Reshaping a minibinder against a urease accessory protein

A phenylalanine sits on a β-strand of the target, a urease accessory protein from Microbacteriaceae, offering an aromatic ring among aliphatic, polar and acidic neighbors. The binder is a 64-residue miniprotein modeled against this strand. All structures here are computed, so read every effect on binding as a prediction rather than a measurement.

Target sequence: MAVRAGDPRAHVDLVVGSLAPRLVSRTSNSAHVAVSAAGMLLLGGDVVHVEVDVGPDSTLELEDVGGTVAYPATGAASRWTLDARVGSGGTLLWRALPLVVAEGARVERRTELGLDTGARAVIRETIVLGRQGESGGTLTSQVSIADADGPVLFETLEVDGSAPEPGVLGPARVLDAVVAVGFRPGAEPGAMQLDQPGAVARHLGDQTHESRLDDVWARWSTGARSLGGVVAPAPASGGSPPREVEARSIE

Starting binder sequence: MSKEEKLLAEATNESLLELAKELKKEYGKPVPVIKSGHIIMIQTNQFLRKYIVKDGEILDMEEL

A model of the two together, with the target as the first chain:
Amino acid sequence: MAVRAGDPRAHVDLVVGSLAPRLVSRTSNSAHVAVSAAGMLLLGGDVVHVEVDVGPDSTLELEDVGGTVAYPATGAASRWTLDARVGSGGTLLWRALPLVVAEGARVERRTELGLDTGARAVIRETIVLGRQGESGGTLTSQVSIADADGPVLFETLEVDGSAPEPGVLGPARVLDAVVAVGFRPGAEPGAMQLDQPGAVARHLGDQTHESRLDDVWARWSTGARSLGGVVAPAPASGGSPPREVEARSIE
Amino acid sequence: MSKEEKLLAEATNESLLELAKELKKEYGKPVPVIKSGHIIMIQTNQFLRKYIVKDGEILDMEEL
């Protein structure tokens, strides 16, 4: 999917695949897109590939409204990949609902994000080990983020629900994170500061702490929007000069 | 150096993936491994450690 600034409204290009994107709203330089997986399922050997292109000085807010469950596999692991590019001065806001890794599931997850000069992103990702009453399957997750000057962040995580101590991970077998890159987000106690402008806020535990990362998402995404607005031309009612082709909603 | 320290000092995406596998085996739990420039962070459910790694050497470690 792609977004580019336009007059009177941004150009939005949505492609239906494993995900069903829907345009919620747009301005001259931004779009809010809701996605749901058609079927909301990962079976063994399934491949979901999401491509995102945010144009220069443009903002895309992408919200997962359905979540995903990975089911037991008897063959190859399922794969979920995101390949995202954010043009100069652009902003990507990605709020994913939980990926539930059911017992017996095997999942490979990859996120690749490229930032052009002055681009920024905030990403919320949540992994849940197992459905109610089960241990969960296995997942390998890798996140690679680079900007015009080179690598910004690499994160890797190995999960095996078949081996965990159930009491420690309990009903909240939740690995939750908010990642901000391309800007220094507002202070958050315990956030991991990146070498370049950016931070990671992470929670591993039960449900009692989910509200804190919801607040972190709200604050950090608001900060990113404000920086995107400062770089962008006048508000939509004032109009930006058009330079982009129109995109259509997915039917 | 231990196997884990060698993987950490190497600090390639491949070596950090292997490090995450070794730490998961050792702790029996997910252990996220994060690299940003020369900074490598390892989070357990009890500790957060920040390493400075450059040119195959671990230059500093701090528990946060």
């Amino acid at each position: 999917m792609a977004v580019r600034a336009g007059d009177p409204r941004a150009h939005v290009d949505l492609v239906v695949g494993s995900l069903a994107p829907r345009l919620v709203s747009r301005t001259s330089n931004s779009a809010h897109v809701a996605v749901s997986a058609a079927g909301m399922l990962l079976l063994g050997g399934d491949v979901v590939h999401v491509e995102v292109d945010v144009g220069p000085d443009s903002t895309l807010e992408l919200e997962d409204v359905g979540g995903t469950v990975a089911y037991p596999a008897t063959g190859a692991a399922s794969r979920w990949t995101l390949d995202a590019r954010v043009g100069s001065g652009g902003t990507l806001l990605w709020r994913a609902l939980p990926l539930v890794v059911a017992e017996g599931a095997r999942v490979e997850r990859r996120t690749e994000l490229g930032l052009d000069t002055g681009a920024r992103a905030v990403i919320r990702e949540t992994i849940v080990l197992g459905r109610q009453g089960e241990s969960g399957g296995t997942l390998t997750s890798q996140v690679s983020i680079a900007d015009a000057d080179g690598p910004v962040l690499f994160e890797t995580l190995e999960v095996d629900g078949s081996a965990p101590e159930p009491g420690v991970l309990g009903p909240a077998r939740v690995l939750d994170a908010v990642v901000a890159v391309g800007f220094r987000p507002g202070a958050e106690p315990g956030a991991m500061q990146l070498d370049q402008p950016g931070a990671v806020a992470r929670h591993l535990g039960d449900q009692t702490h989910e509200s804190r990362l919801d607040d972190v998402w709200a604050r950090w995404s608001t900060g990113a929007r404000s920086l995107g607005g400062v770089v962008a031309p006048a508000p939509a009612s004032g109009g930006s000069p058009p330079r982009e082709v129109e995109a259509r909603s997915i039917e | 150096m231990s196997k884990e320290e060698k993987l950490l000092a190497e600090a390639t995406n491949e070596s950090l993936l292997e490090l995450a596998k070794e730490l998961k085996k050792e702790y029996g739990k997910p252990v996220p491994v994060i690299k940003s420039g020369h900074i490598i962070m390892i989070q357990t459910n009890q500790f957060l450690r920040k390493y400075i790694v450059k040119d195959g050497e671990i230059l500093d470690m701090e528990e946060l």

In the starting design, the binder's first strand pairs with the target's, with backbone hydrogen bonds from binder V33 and K35 to target T156 and F154, the phenylalanine. The binder's second helix lies over target F154, E158 and D160, while its second strand meets target M192, D195 and R202. Throughout, residues numbered above 100 are the target's, and the rest are the binder's.

The first mutant, V31Y+H38K, scores level with the start. Loop position 38 bonds to target D195 through its backbone, which lysine does just as histidine did, and position 31 on the first strand only grazes the target with either side chain. The binder shifts, trading some contacts for others with no net predicted gain, and neither change is kept.

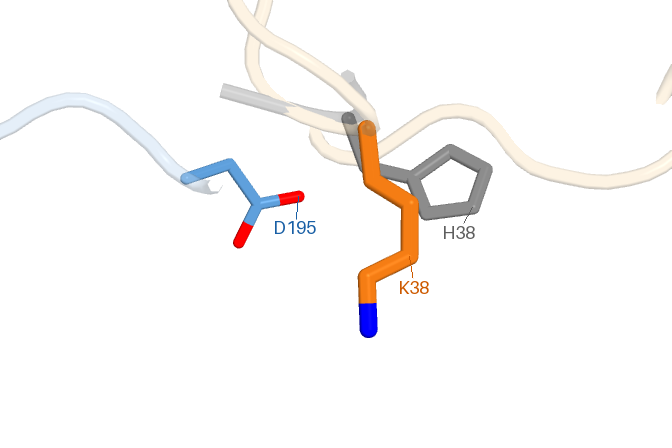
H38K beside target D195, with the old side chain in gray, the new one in orange and the target's residues in blue. The close-ups each come from a single predicted structure, whose polar contacts are dashed; only those that persist from model to model count as bonds in the text.

M41Y, on the second strand, scores far above the starting design. Methionine rested against target M192. Tyrosine keeps that contact, extends to Q193 and hydrogen-bonds to its backbone, while binder L17 and I34 gain packing elsewhere. A broad ring with a polar tip probably suits a patch where a nonpolar side chain lies next to an available backbone group. M41Y is carried forward.

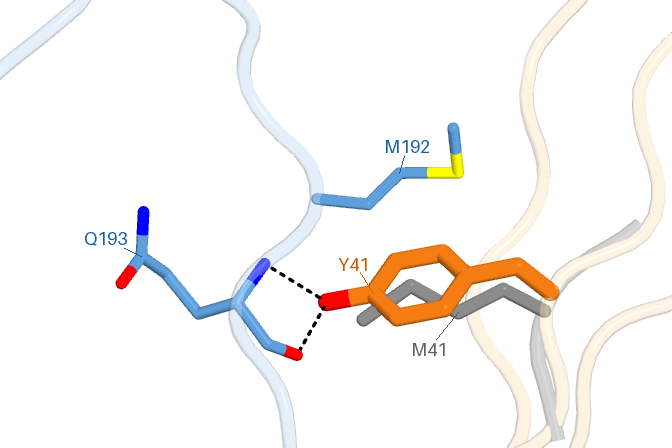
M41Y with target M192 and Q193.

With V33I, on the first strand, the binder scores below the best design so far. The backbone hydrogen bond to target T156 remains, and the contacts do not explain the drop. Valine stays.

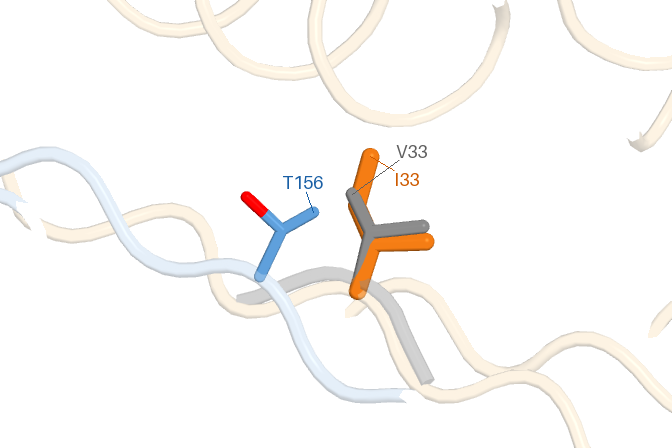
V33I next to target T156.

The helix change L16Q scores far below the best design so far. Leucine lay against target F154. Glutamine still touches that residue and adds a hydrogen bond to its backbone, but binder K21, K24 and P30 lose packing, even as K24 gains a salt bridge to E158. A likely reading is that the ring prefers a nonpolar neighbor, and that the new bond does not repay the cost of taking an amide out of water. Leucine is retained.

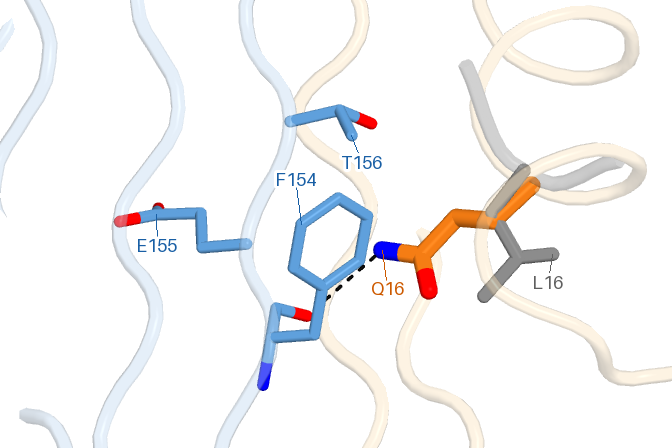
L16Q with target F154, E155 and T156.

L17T+K29G scores above the best design so far. On the helix, L17 leaned on target Q142 and F154, whereas threonine hydrogen-bonds to Q142 and T156 and nestles against the latter. A small hydroxyl-bearing side chain seems a good match for these polar partners. Loop position 29 has no lasting target contact before or after, though glycine could alter the loop's flexibility, so the credit cannot be assigned to either change alone. Both are carried forward.

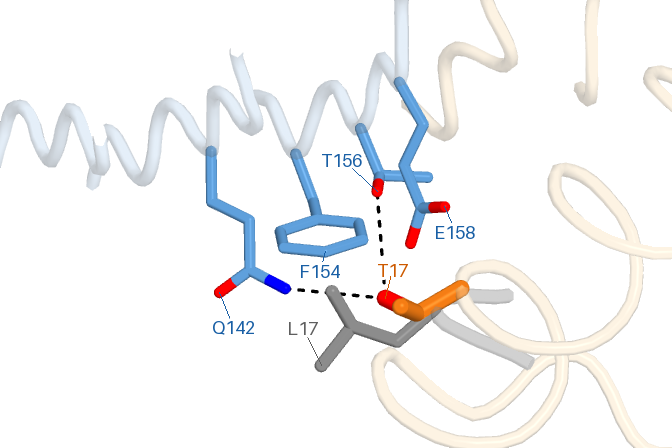
L17T among target Q142, F154, T156 and E158.

Pairing changes on the first and second strands, V33S+Q43N scores far below the best design so far. Serine preserves the backbone bond to target T156. The shorter asparagine still hydrogen-bonds to R202 but gives up glutamine's packing against R202 and L204. Binder T17 also loses its bond to T156, and L48 leaves M192, despite new contacts around E158. Lost packing and serine's weaker preference for strands could both contribute, and the pair is dropped.

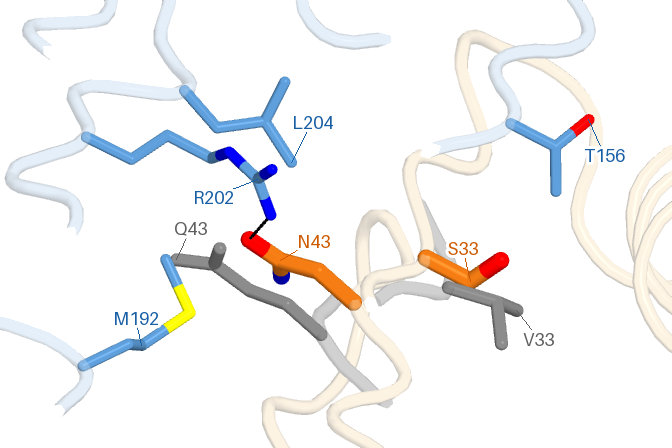
V33S and Q43N with target T156, M192, R202 and L204.

The mutant G29V+S36R scores far below the best design so far. At the end of the first strand, S36 tucked against target L194 and hydrogen-bonded to Q196 and the backbones of V152 and D195. Arginine keeps the bonds to V152 and Q196 but reaches to P197 in place of D195, and binder H38 and Y41 lose their hydrogen bonds to the target. Its bulk may disturb this corner. Valine at 29 merely brushes the target, but could also strain the loop. Neither change is kept.

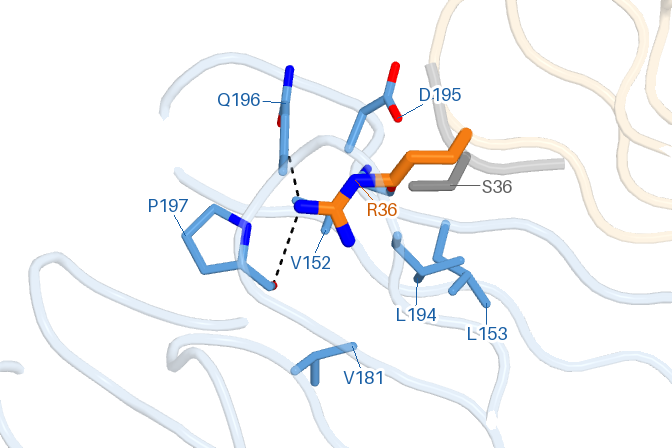
S36R amid target V152, L153, L194, D195, Q196 and P197.

V33I, now in a binder carrying T17 and G29, scores about the same as the best design so far. Again the backbone bond to target T156 is unaltered. The cost of a change can apparently depend on its background, but the extra carbon helps in neither case, and valine remains.

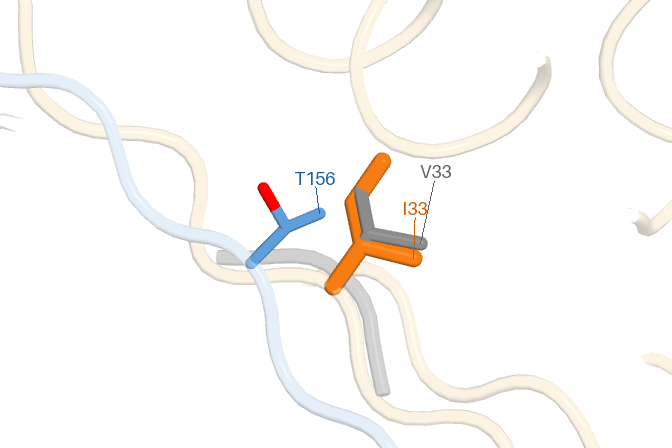
V33I and target T156.

For V33N+N45R, the result is a mutant that scores far below the best design so far. Previously V33 paired with target T156, and loop residue N45 just skimmed L204. The mutant cannot be placed reliably on the target, so there are no new contacts to interpret. Asparagine is generally a poor strand former and might weaken the pairing, but the arginine's share is unknown. Both are set aside.

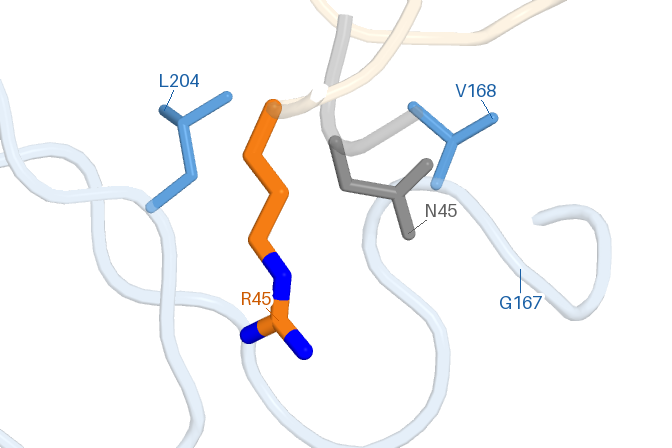
N45R laid onto the earlier design's pose, near target G167, V168 and L204.

T17S+I34V, which trims a carbon from each side chain, scores on a par with the best design so far. Serine holds the hydrogen bond to target Q142 but lets go of T156. On the first strand, valine still meets L153, E155 and M192 but no longer reaches V200, while binder Q43 gains contact with M192. The interface seems to tolerate these trims together, but without a gain T17 and I34 stay.

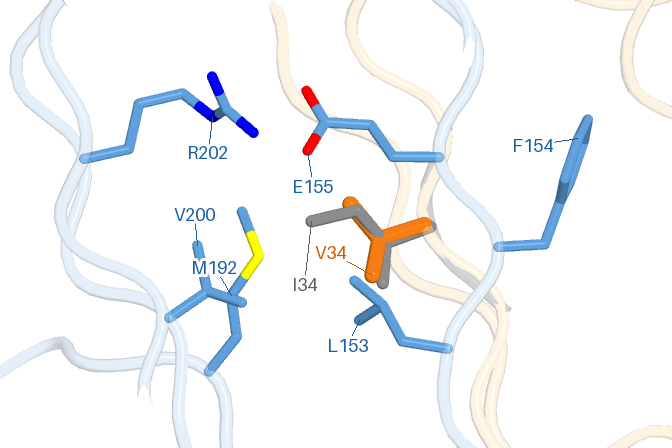
I34V with target L153, F154, E155, M192, V200 and R202.

On its own, V33F scores far below the best design so far. The ring presses against target F154 and T156, but the backbone bond to T156 disappears, as do binder T17's hydrogen bonds and K21's contact with E158. Taken with the other variants at 33, this suggests a position that needs a compact, strand-favoring side chain, with little to gain from added bulk. The change is not kept.

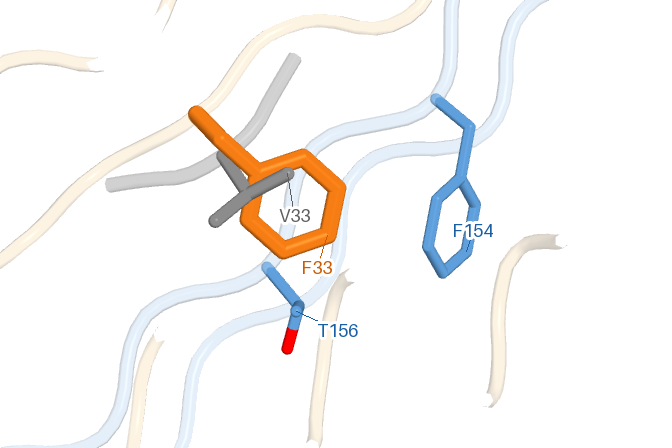
V33F beside target F154 and T156.

N13E+P32S scores above the best design so far. On the helix, glutamate keeps asparagine's contact with target F154 and adds a salt bridge to R110. On the first strand, serine trades proline's packing against L157 and R202 for a hydrogen bond to E155. Binder V31 now forms a backbone bond with E158, which also gains packing from A20 and a salt bridge from K24, although some contacts, including T17's bond to Q142, are lost. Removing proline may let the strand pairing extend, and the complementary charge may help too. The two effects are not separated, and both changes are carried forward.

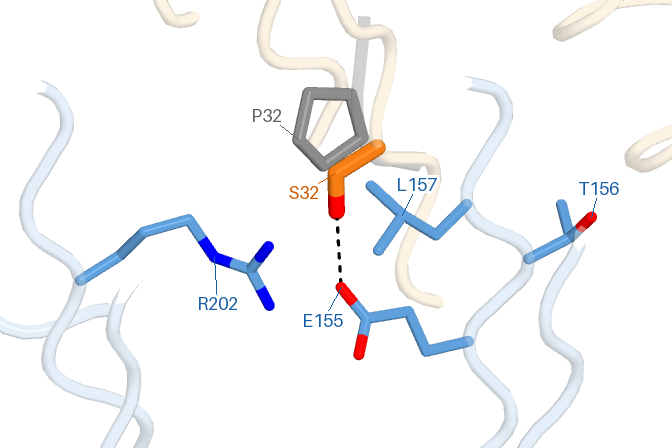
P32S with target E155, T156, L157 and R202.

The combination S36A+Y41N scores below the best design so far. Alanine still touches target L194 but, lacking a hydroxyl, loses the bonds to V152, D195 and Q196. Asparagine reaches M192 but not Q193. Either loss could account for the decline, so S36 and Y41 remain.

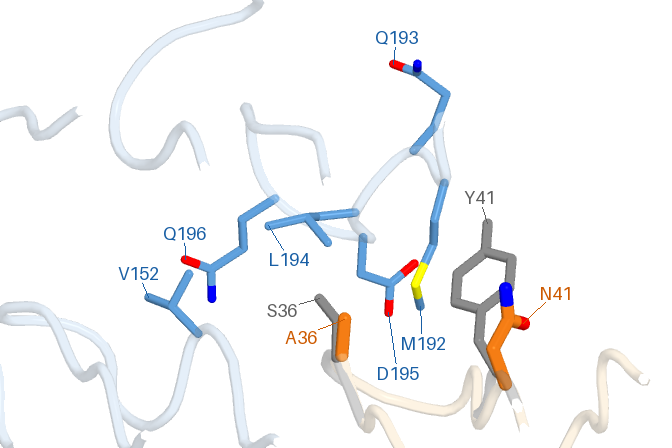
S36A and Y41N with target V152, M192, Q193, L194, D195 and Q196.

With G37D+Y41T, the binder scores far below the best design so far. Loop residue G37 hardly met target D195, whereas aspartate puts a negative charge right against it. Threonine keeps contact with M192 but loses tyrosine's hold on Q193. Charge repulsion and the missing ring plausibly add up, and new backbone bonds from binder N45 to V168 and L169 do not make up the difference. The pair is discarded.

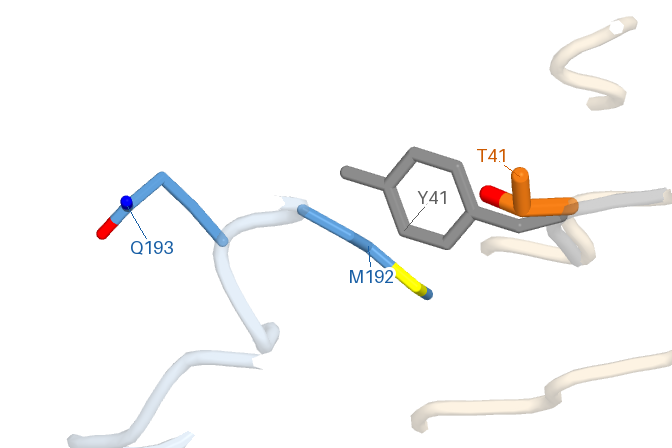
Y41T beside target M192 and Q193.

K24M+N45D scores even with the best design so far. On the helix, methionine covers target E158, V159 and D160 as lysine did, without the salt bridge to E158. In the loop, aspartate makes only glancing contact where asparagine had nothing steady. This hints that the charge at 24 is dispensable, though the accompanying change clouds the comparison. Neither is adopted.

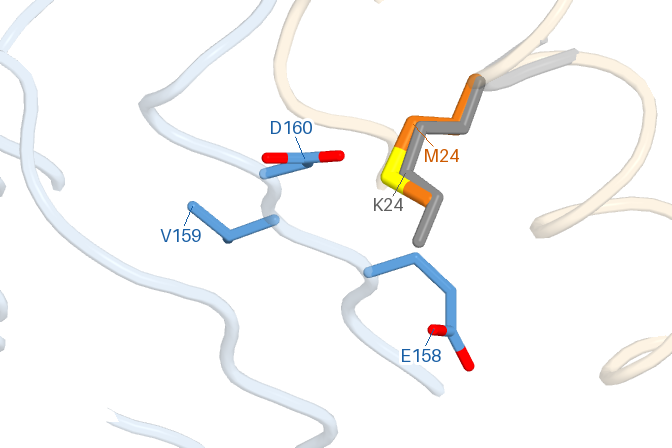
K24M along target E158, V159 and D160.

The best design overall is N13E+L17T+K29G+P32S+M41Y. It scores far above the start in predicted binding, and its interface is modeled with confidence.

Final binder sequence: MSKEEKLLAEATEESLTELAKELKKEYGGPVSVIKSGHIIYIQTNQFLRKYIVKDGEILDMEEL

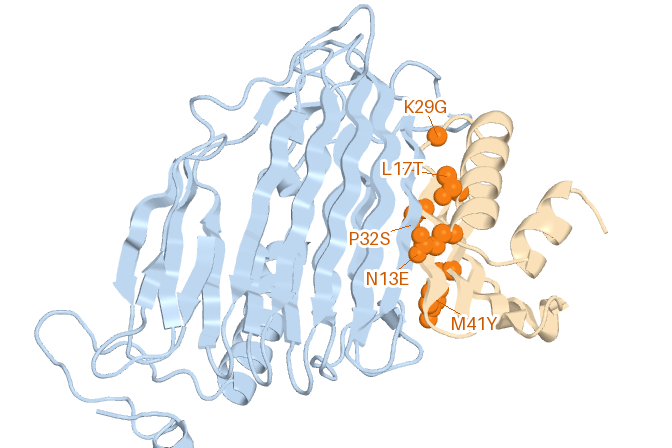
The whole final complex, with the target in pale blue, the binder in pale orange and the side chains that differ from the start as orange spheres.

The predictions favor a binder that pairs its strand with the target's, through the backbones of binder 31, 33 and 35 opposite target E158, T156 and F154. Valine fares best at 33, and a branched nonpolar residue at 34 covers L153 and M192. Beside the pairing, tyrosine at 41, spanning M192 and Q193, is the one gain traced to a single change, while serine at 36 supplies compact hydrogen bonding and glutamine at 43 reaches L204. On the helix, the models prefer leucine to glutamine at 16, near F154. From paired changes, they also favor a small hydroxyl side chain at 17 together with glycine at 29, and glutamate at 13 facing R110 together with serine in place of proline at 32.

The predictions argue most directly against an aromatic ring at 33 and a polar amide at 16. With less certainty about each individual cause, they also disfavor polar residues at 33, arginine or alanine at 36, shorter side chains at 41 and 43, and a negative charge at 37 next to target D195.